# An antibody Fv against a putative Pseudomonadaceae antitoxin

Target, a putative toxin-antitoxin system antitoxin component of the TIGR02293 family: MASAVIKRFTPSRRTDDSLWDEIGLPSRGEALYRVVRDGLRYSTFCQIAELAGTDSKLLAEILDISPTTAHRRAKAGRFSPHESDRIIRFAQALAAAVKLFEGDRVQARSWMQAPVKGLGNKPPVDMLATSVEAEAVLDLIGRLEHGIVA

Starting Fv: VH: QVQLQESGPGLVKPSETLSLTCTVSGYSINKRYFWGWIRQPPGKGLEWIGSINARGSIQYNPSLKTRVTISVDTSKNQFSLKLSSVTAADTAVYYCARVDLSIDEDSPHIAISLDIWGQGTMVTVSS VL: QSALTQPPSASGSPGQSVTISCTGTSSDVGRYDSFSWYQQHPGKAPKLMIYEVSKRPSGVPDRFSGSKSGNTASLTVSGLQAEDEADYYCSSYARGTLLVFGGGTKLTVL

Computed backbone of the complex, before any changes:
């Protein structure tokens, strides 16, 4: 290298998987299932909280992970498989919302926090602690993404 | 009768931190709304600073993101603004406001409006 | 250089109608039904007049109306009265931030 090192940003990962690339996780398939079974790293959970515009304490509360458990996982460095499954469902909903808004993370975060009139004025973030509710959120995003007649 | 009231020093020295608090009365900030900060330099237009909700979910104007911190204290029914490293360009009237953010399940758009405002407080950055 | 452009001034005589425009300067602004309008008298805080393009809060007279065509929102004030003389700001969701304001329009009642 000459007297300076210049790093250029490459936009080759800007599409469907860019959020997953930022947190270092596969977006689907057997590789993701293995991450869940092995237990999600605590550092990855913190990255997901940051991408969601919140912090690890608040995200744990959203996902029904007690403060005592969250503290133990921070020291151990990994979550249990059951906890990891909940965290990944959250990341999937966030990624789907980002895709719905064509990569606009500000709108996706705001959408996740905004009361939905047809869902009893619950925001999507309050529907992610159980798989049944998380599926309702993903179904809503899918309807908004695919069911729109131009 | 929801009311918002800004409080804090009216004079701040350059390079120091501007610090304001908004006290909310007649409504619990622990509910569905977001809470926002807006500023208006003398004789100029309105500029969005950012917002927070009771859970600490934060959105900042990207042009101010590196200098701004917004926080919430649910026990005092207050939210606060800190703006670091101020210059004369930060001289403005500062408003707090309630942010009504909502969506419809039949449309992907977000509705946003500022339905209740504080009266504003002038902050001057001067030696 | 706001992402929302308003004319700097508008005027009309008592009893007339005036329309103030607010145009998004890119595809990242105005593609949503998120336009709002605020009235500001000198030395006072802004007051919400219109939200969601065309809805009026309780207590706002029906002579204030809003509409949208493409990425341009319009505020129409019919039956102009002296107290309508104020600055008017539009706002909208904009990509990359939660909210952006227009530069403002000074409405003069002649």
């Amino acid at each position: 290298m000459a007297s300076a090192v210049i790093k250029r940003f490459t936009p080759s990962r800007r599409t469907d998987d860019s959020l997953w690339d930022e947190i270092g996780l596969p977006s689907r398939g057997e590789a993701l299932y293995r991450v869940v079974r092995d237990g999600l790293r605590y550092s990855t959970f913190c990255q997901i909280a940051e991408l969601a515009g919140t912090d690890s304490k608040l995200l744990a509360e959203i996902l029904d992970i007690s403060p005592t458990t969250a503290h133990r996982r921070a020291k151990a460095g990994r979550f249990s498989p059951h906890e990891s499954d909940r965290i990944i469902r959250f990341a999937q909903a966030l990624a789907a919302a980002v895709k719905l808004f064509e990569g606009d993370r500000v709108q996706a975060r705001s959408w996740m926090q905004a009361p939905v009139k047809g869902l009893g004025n619950k925001p999507p973030v309050d529907m992610l602690a159980t798989s049944v509710e998380a599926e309702a959120v993903l179904d809503l995003i899918g309807r908004l993404e695919h069911g729109i007649v131009a | 009768q929801v009311q918002l009231q800004e409080s804090g020093p009216g004079l701040v020295k350059p390079s120091e931190t501007l610090s304001l608090t908004c006290t909310v009365s007649g409504y619990s900030i622990n509910k569905r709304y977001f809470w926002g900060w807006i500023r208006q330099p003398p004789g100029k237009g309105l500029e969005w600073i950012g917002s927070i909700n009771a859970r600490g979910s934060i959105q900042y104007n990207p042009s101010l993101k590196t200098r701004v911190t917004i926080s919430v204290d649910t026990s005092k029914n207050q939210f606060s603004l800190k703006l670091s490293s101020v210059t004369a360009a930060d001289t403005a009237v500062y408003y707090c406001a309630r942010v009504d953010l909502s969506i419809d399940e039949d449309s992907p758009h977000i509705a946003i409006s500022l339905d209740i405002w504080g009266q504003g407080t002038m902050v001057t950055v001067s030696s | 250089q706001s992402a929302l452009t308003q004319p700097p001034s508008a005027s009309g005589s008592p009893g007339q109608s005036v329309t103030i425009s607010c145009t998004g300067t890119s595809s990242d602004v105005g593609r949503y039904d998120s336009f709002s309008w605020y009235q500001q008298h000198p030395g006072k805080a802004p007051k919400l007049m219109i939200y969601e393009v065309s809805k009026r809060p309780s207590g706002v007279p029906d002579r204030f109306s809003g509409s949208k065509s493409g990425n341009t929102a319009s505020l129409t004030v019919s039956g102009l009265q002296a107290e309508d003389e104020a600055d008017y700001y539009c706002s909208s969701y904009a990509r990359g931030t939660l909210l952006v304001f227009g530069g403002g329009t000074k409405l003069t009642v002649l």

The site centres on a target helix carrying Val106, Gln107, Ser110, Trp111 and Gln113. An acidic loop with Glu102 and Asp104 precedes it, the Ala114 to Gly118 loop follows, and Asp126 lies to one side. All structures and binding outcomes here come from computation, and none has been measured.

Binder residues are marked HC (heavy chain) or LC (light chain), and unmarked residues belong to the target. Numbering is sequential along each chain, not by an antibody scheme.

## The central helix and its flanks

Trial 1 combines HC p.Ser57Asp, HC p.Ser107Thr and LC p.Leu98Arg. Once these are in the sequence, predicted affinity is far lower. In the starting design, HC Ser57 of CDR-H2 rests against Gln113, HC Ser107 grazes Leu144, and LC Leu98 brushes Val106 and Ser110. The variant has no reliable pose, so its contacts cannot be read. New charges beside uncharged surface may be costly, though no single mutation can be blamed.

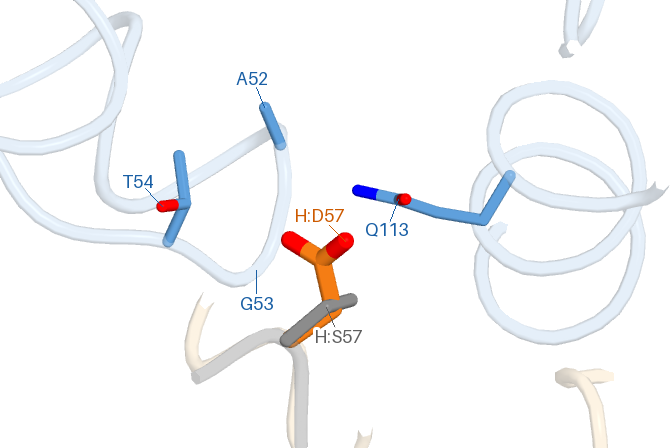
HC p.Ser57Asp laid onto the earlier pose near Gly53, Thr54 and Gln113, with the old side chain gray, the new one orange and target residues blue. Dashes in these pictures mark polar contacts in a single prediction; the text follows the consensus of the predictions, so the two can differ.

Trial 2 log: mut=HC p.Ile110Tyr, LC p.Arg31Asn, LC p.Arg95Ser vs ref=the working design -> predicted far worse. HC Ile110 of CDR-H3 originally lies against Gln107 and Trp111. LC Arg31 forms a salt bridge with Glu102, while LC Arg95 hydrogen-bonds to that residue's backbone and touches Asp104. The variant's placement is uncertain. Removing positive charge opposite an acidic loop and crowding Trp111 with a ring are both plausible costs.

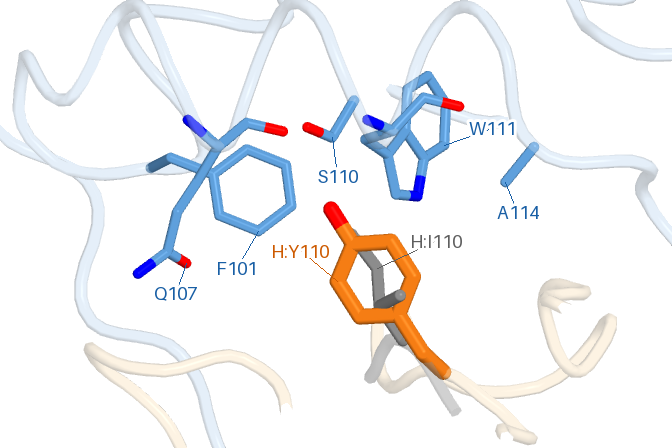
HC p.Ile110Tyr with target Phe101, Gln107 and Trp111.

Trial 3 brings HC p.Phe34Val, LC p.Tyr93Phe and LC p.Thr97Val. Once they are introduced, the modelled interaction weakens sharply. Beforehand, HC Phe34 of CDR-H1 covers Gln113, LC Tyr93 hydrogen-bonds to Asp104 and meets Gln107, and LC Thr97 has no lasting contact. Again no trustworthy pose emerges. Valine may be too short to replace the ring, and phenylalanine lacks tyrosine's hydroxyl, but these effects are not separated.

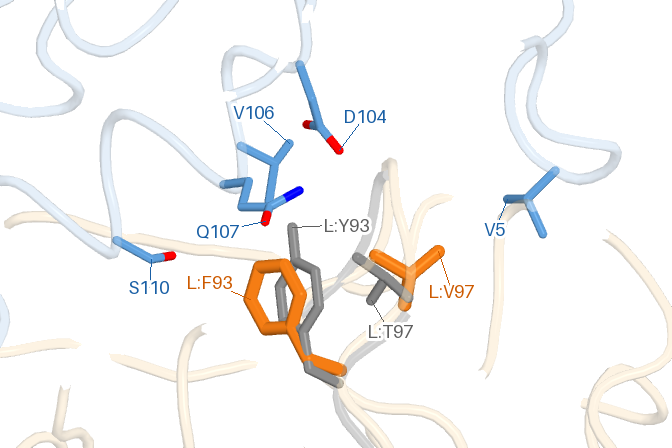
LC p.Tyr93Phe and LC p.Thr97Val with target Asp104, Val106 and Gln107.

Trial 4 makes HC p.Gly56Ile, HC p.Leu101His and HC p.Ser102Trp. With these in place, expected affinity is much lower. HC Gly56 initially skims Gly53 and Leu58, HC Leu101 sits against Ser110 and Ala114, and HC Ser102 lightly meets Ala114, Pro115 and Lys117. The variant cannot be placed with confidence. Large side chains may not fit where small ones stood, and histidine may suit the Ala114 surface poorly. The starting sequence remains the working design.

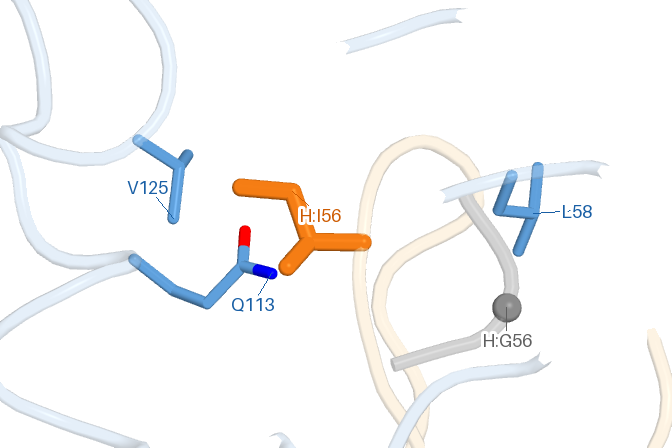
HC p.Gly56Ile laid onto the earlier pose near target Leu58, Gln113 and Val125.

## Around Val106 and Gln107

Trial 5 log: mut=HC p.Gln59Glu, HC p.Asp106Trp, LC p.Tyr93Leu vs ref=the working design -> predicted better. HC Glu59 keeps the glutamine's contact with Val106 and adds a salt bridge to Arg109. HC Trp106, like the aspartate, only grazes Leu144. LC Leu93 gives up the Asp104 hydrogen bond and retains just a light touch on Gln107, so that bond is dispensable in this setting. Elsewhere, LC Glu52 pairs with Lys117 and HC Glu105 leaves Gly118. The new charge pairs may explain the gain, although no mutation is isolated. All three carry forward.

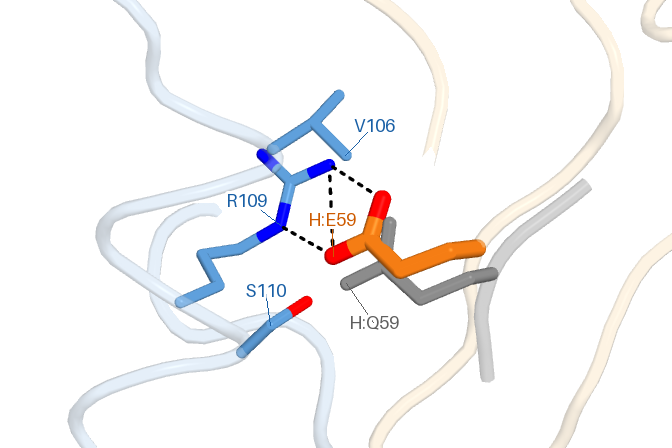
HC p.Gln59Glu with target Val106, Arg109 and Ser110.

Trial 6 introduces HC p.Ala54Met, HC p.Ile110Val and LC p.Arg95Asn, and the predicted interaction weakens greatly. HC position 54 has no steady contact either way. HC Ile110 spans Phe101, Gln107 and Trp111, whereas the shorter valine holds only Trp111. LC Asn95 still meets Asp104 but loses the Glu102 backbone bond, and the LC Glu52 salt bridge also disappears. As in trial 2, HC Ile110 and LC Arg95 change together, so either or both may matter. The mutations are dropped.

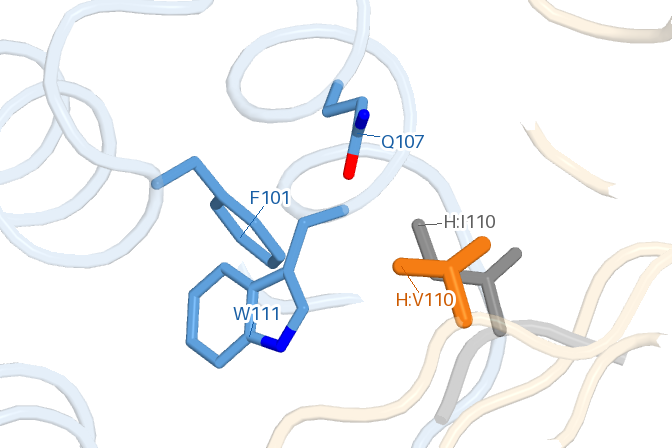
HC p.Ile110Val with target Phe101, Gln107 and Trp111.

Trial 7 is LC p.Thr97Asn alone. Once it is in the sequence, predicted affinity is about the same. Both small polar side chains merely brush Val106, suggesting that this CDR-L3 position contributes little. Nearby shifts, including HC Pro108 meeting Leu100, bring no clear net benefit. The working design keeps threonine.

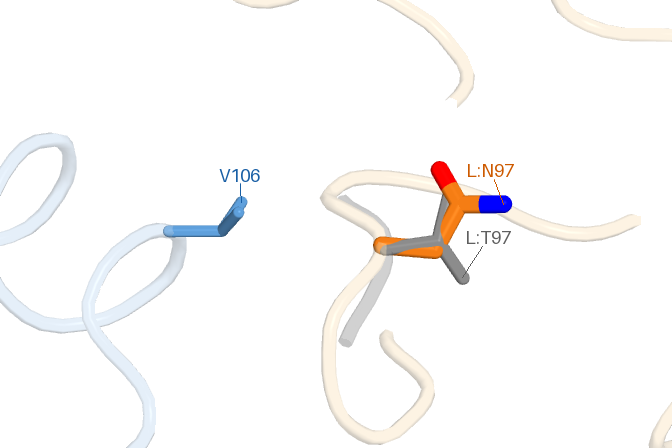
LC p.Thr97Asn beside target Val106.

## The Asp104 and Lys117 loops

Trial 8 log: mut=HC p.Leu101Ile, HC p.His109Phe, LC p.Gly96Asn vs ref=the working design -> predicted better. HC Ile101 keeps Ser110 but releases Ala114. HC Phe109 lightly reaches Phe101 and Trp111, where histidine had no steady partner. LC Asn96 preserves the glycine's backbone hydrogen bond to Asp104.

Other parts of CDR-H3 shift too. HC Glu105 gains contact with Lys117 and hydrogen bonds to the Lys117 and Gly118 backbone, while HC Ile103 loses Ala114 and its backbone bond to Pro115. A better-seated loop could account for the gain, but the credit belongs to the set, which joins the working design.

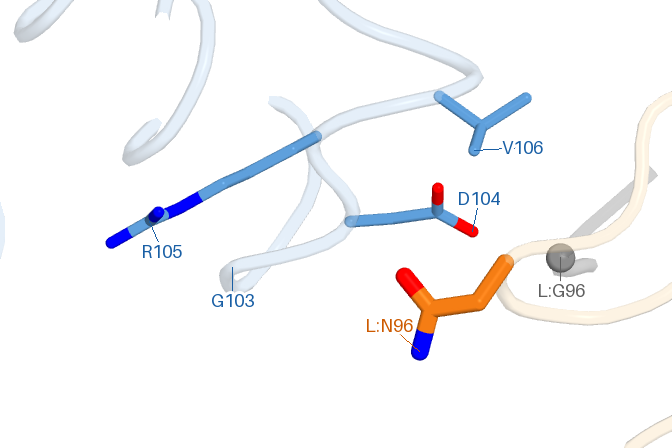
LC p.Gly96Asn with target Gly103, Asp104, Arg105 and Val106.

Trial 9 is HC p.Glu105Lys. Once it is introduced, the computed interaction weakens markedly. Lysine still touches Lys117, but the Val116 contact and the backbone bonds to Lys117 and Gly118 vanish. A carboxylate can accept hydrogen bonds from backbone amides, which lysine cannot, and the new positive charge probably repels Lys117. Glutamate stays.

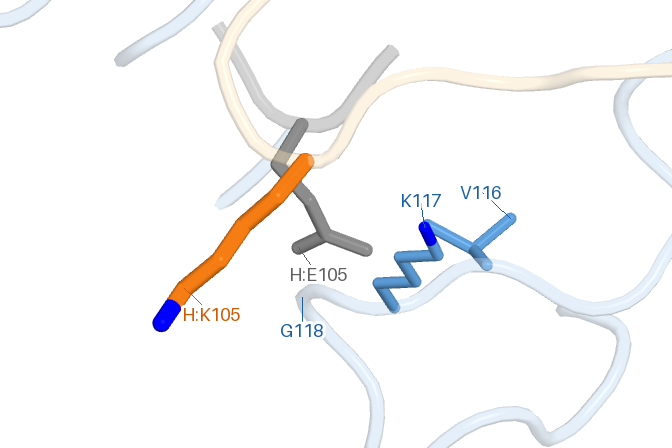
HC p.Glu105Lys with target Val116, Lys117 and Gly118.

## Gln113 and the Asp126 edge

Trial 10 makes HC p.Phe34Lys, and expected affinity is lower. The ring's firm contact with Gln113 gives way to glancing contacts with Ser110 and Gln113. A new hydrogen bond from HC Ser57 to Gln113 does not compensate. A broad, uncharged face seems preferable here, which also fits the valine result in trial 3. Phenylalanine is retained.

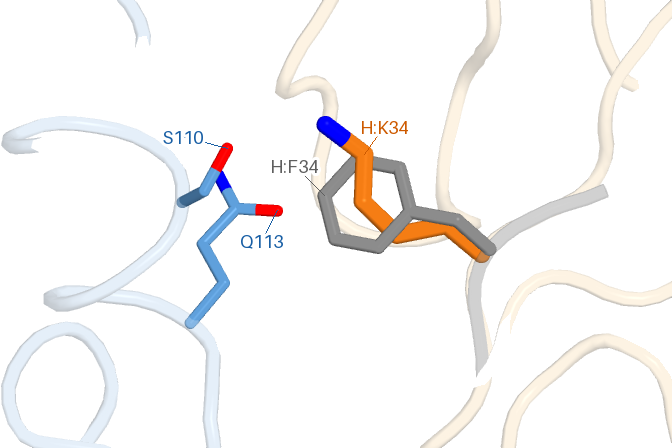
HC p.Phe34Lys with target Ser110 and Gln113.

Trial 11 log: mut=HC p.Ser57Val vs ref=the working design -> predicted better. Both residues lie against Gln113, so the contacts alone do not explain the gain. Valine may bury that surface more fully or steady the CDR-H2 strand. A preference for a small nonpolar group would also fit trial 1, which placed aspartate here. Valine enters the working design.

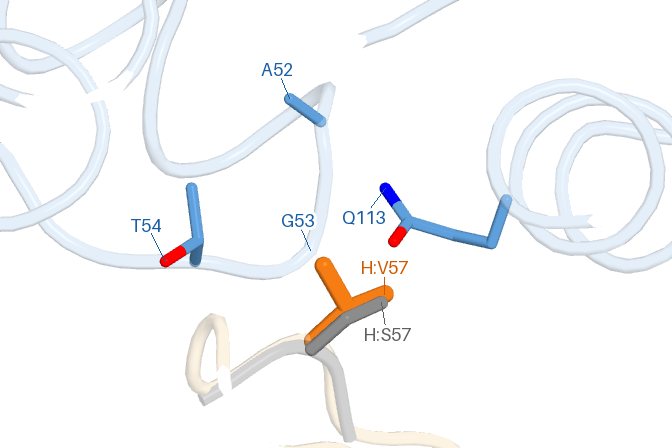
HC p.Ser57Val with target Ala52, Gly53, Thr54 and Gln113.

Trial 12 combines HC p.Asn53Arg, HC p.Ile58Val and LC p.Tyr32Pro. Once they are introduced, the modelled interaction weakens. HC Arg53 keeps the asparagine's hydrogen bond to Gln113, lies more closely against it and pairs with Asp126. Meanwhile HC Arg55 trades Asp126 for Glu61 and loses Thr54 and Ile62. HC Val58 preserves the backbone bond to Gly53. LC Pro32 forfeits the tyrosine's hydrogen bond and close contact with Gln107. The new salt bridge thus seems only to replace an existing one, while other contacts are lost. None of the mutations is kept.

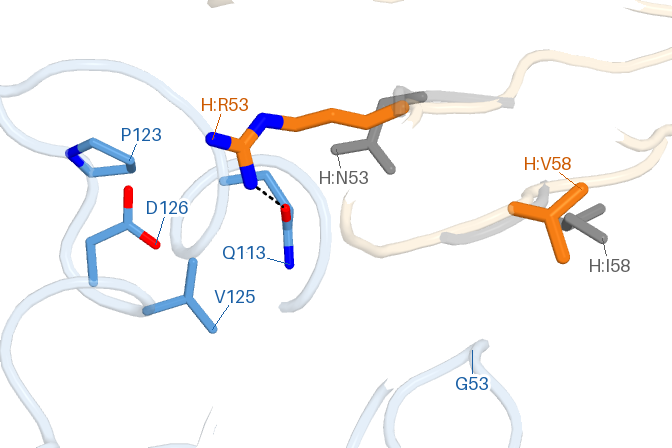
HC p.Asn53Arg and HC p.Ile58Val with target Gly53, Gln113 and Asp126.

Trial 13 brings HC p.Arg55Thr, HC p.Ile58Pro and HC p.Phe109Leu. With these in the sequence, predicted affinity is lower. HC Thr55 keeps Ile62 but loses Val125, the Asp126 salt bridge and the backbone bond to Thr54. HC Pro58, having no amide hydrogen, loses the backbone bond to Gly53. HC Leu109 no longer reaches Phe101 or Trp111. HC Lys31 picks up Asp126, apparently without making up for these losses, and the set is discarded.

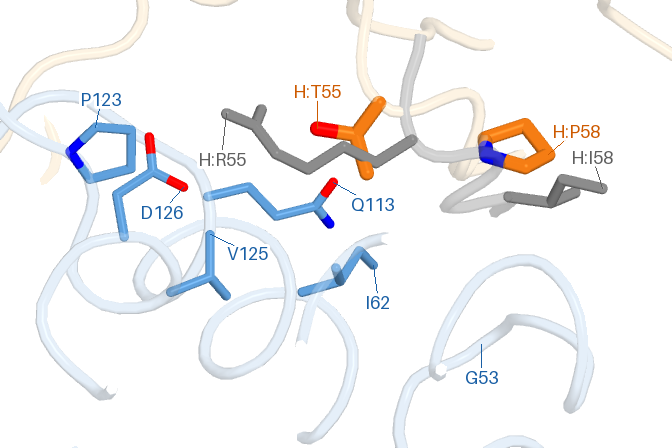
HC p.Arg55Thr and HC p.Ile58Pro with target Gly53, Ile62, Val125 and Asp126.

Trial 14 log: mut=HC p.Arg55Lys vs ref=the working design -> predicted roughly equivalent. Lysine reproduces the backbone bond to Thr54, the contacts with Ile62 and Val125, and the Asp126 salt bridge. Considered alongside threonine, this suggests that length and positive charge matter more than arginine's particular head group. The working design keeps arginine.

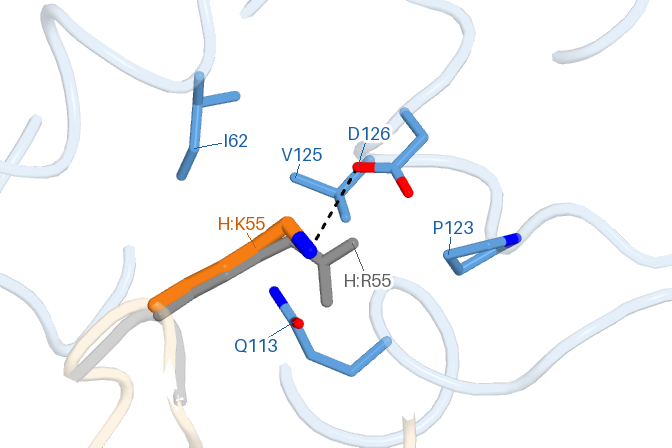
HC p.Arg55Lys with target Ile62, Val125 and Asp126.

## The whole interface

The best design is the one from trial 11: VH: QVQLQESGPGLVKPSETLSLTCTVSGYSINKRYFWGWIRQPPGKGLEWIGSINARGVIEYNPSLKTRVTISVDTSKNQFSLKLSSVTAADTAVYYCARVDISIDEWSPFIAISLDIWGQGTMVTVSS VL: QSALTQPPSASGSPGQSVTISCTGTSSDVGRYDSFSWYQQHPGKAPKLMIYEVSKRPSGVPDRFSGSKSGNTASLTVSGLQAEDEADYYCSSLARNTLLVFGGGTKLTVL

It carries HC p.Ser57Val, p.Gln59Glu, p.Leu101Ile, p.Asp106Trp and p.His109Phe, with LC p.Tyr93Leu and p.Gly96Asn. It is predicted to bind far better than the starting Fv, and its modelled interface is confident.

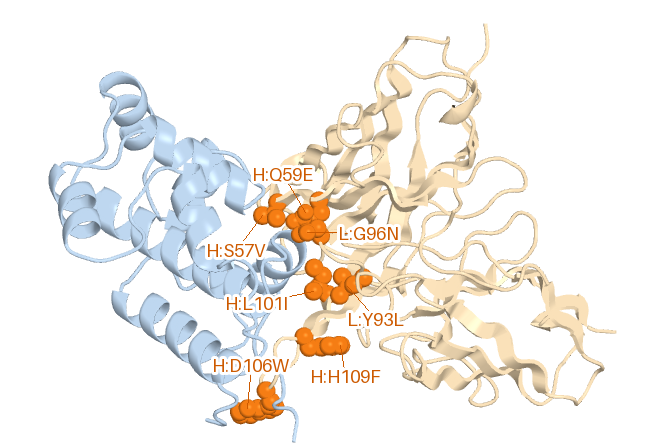
The whole final complex, with the target pale blue, the binder pale orange and side chains that differ from the start as orange spheres.

The predictions favor a nonpolar centre bordered by matched charges. Single mutations give the clearest guidance: an acid at HC 105 for the Lys117 loop, a ring at HC 34 and valine at HC 57 against Gln113, and arginine or lysine at HC 55 for Asp126.

Combined mutations and modelled contacts support the rest less directly. They favor glutamate at HC 59 opposite Arg109, isoleucines at HC 103 and HC 110 around Trp111, tyrosine at LC 32 for Gln107, and arginines at LC 31 and LC 95 facing Glu102. The predictions argue against lysine at HC 34 or HC 105 and, more tentatively, against aspartate at HC 57, proline at HC 58 or LC 32, bulk at HC 56 or HC 102, and resizing HC Ile110.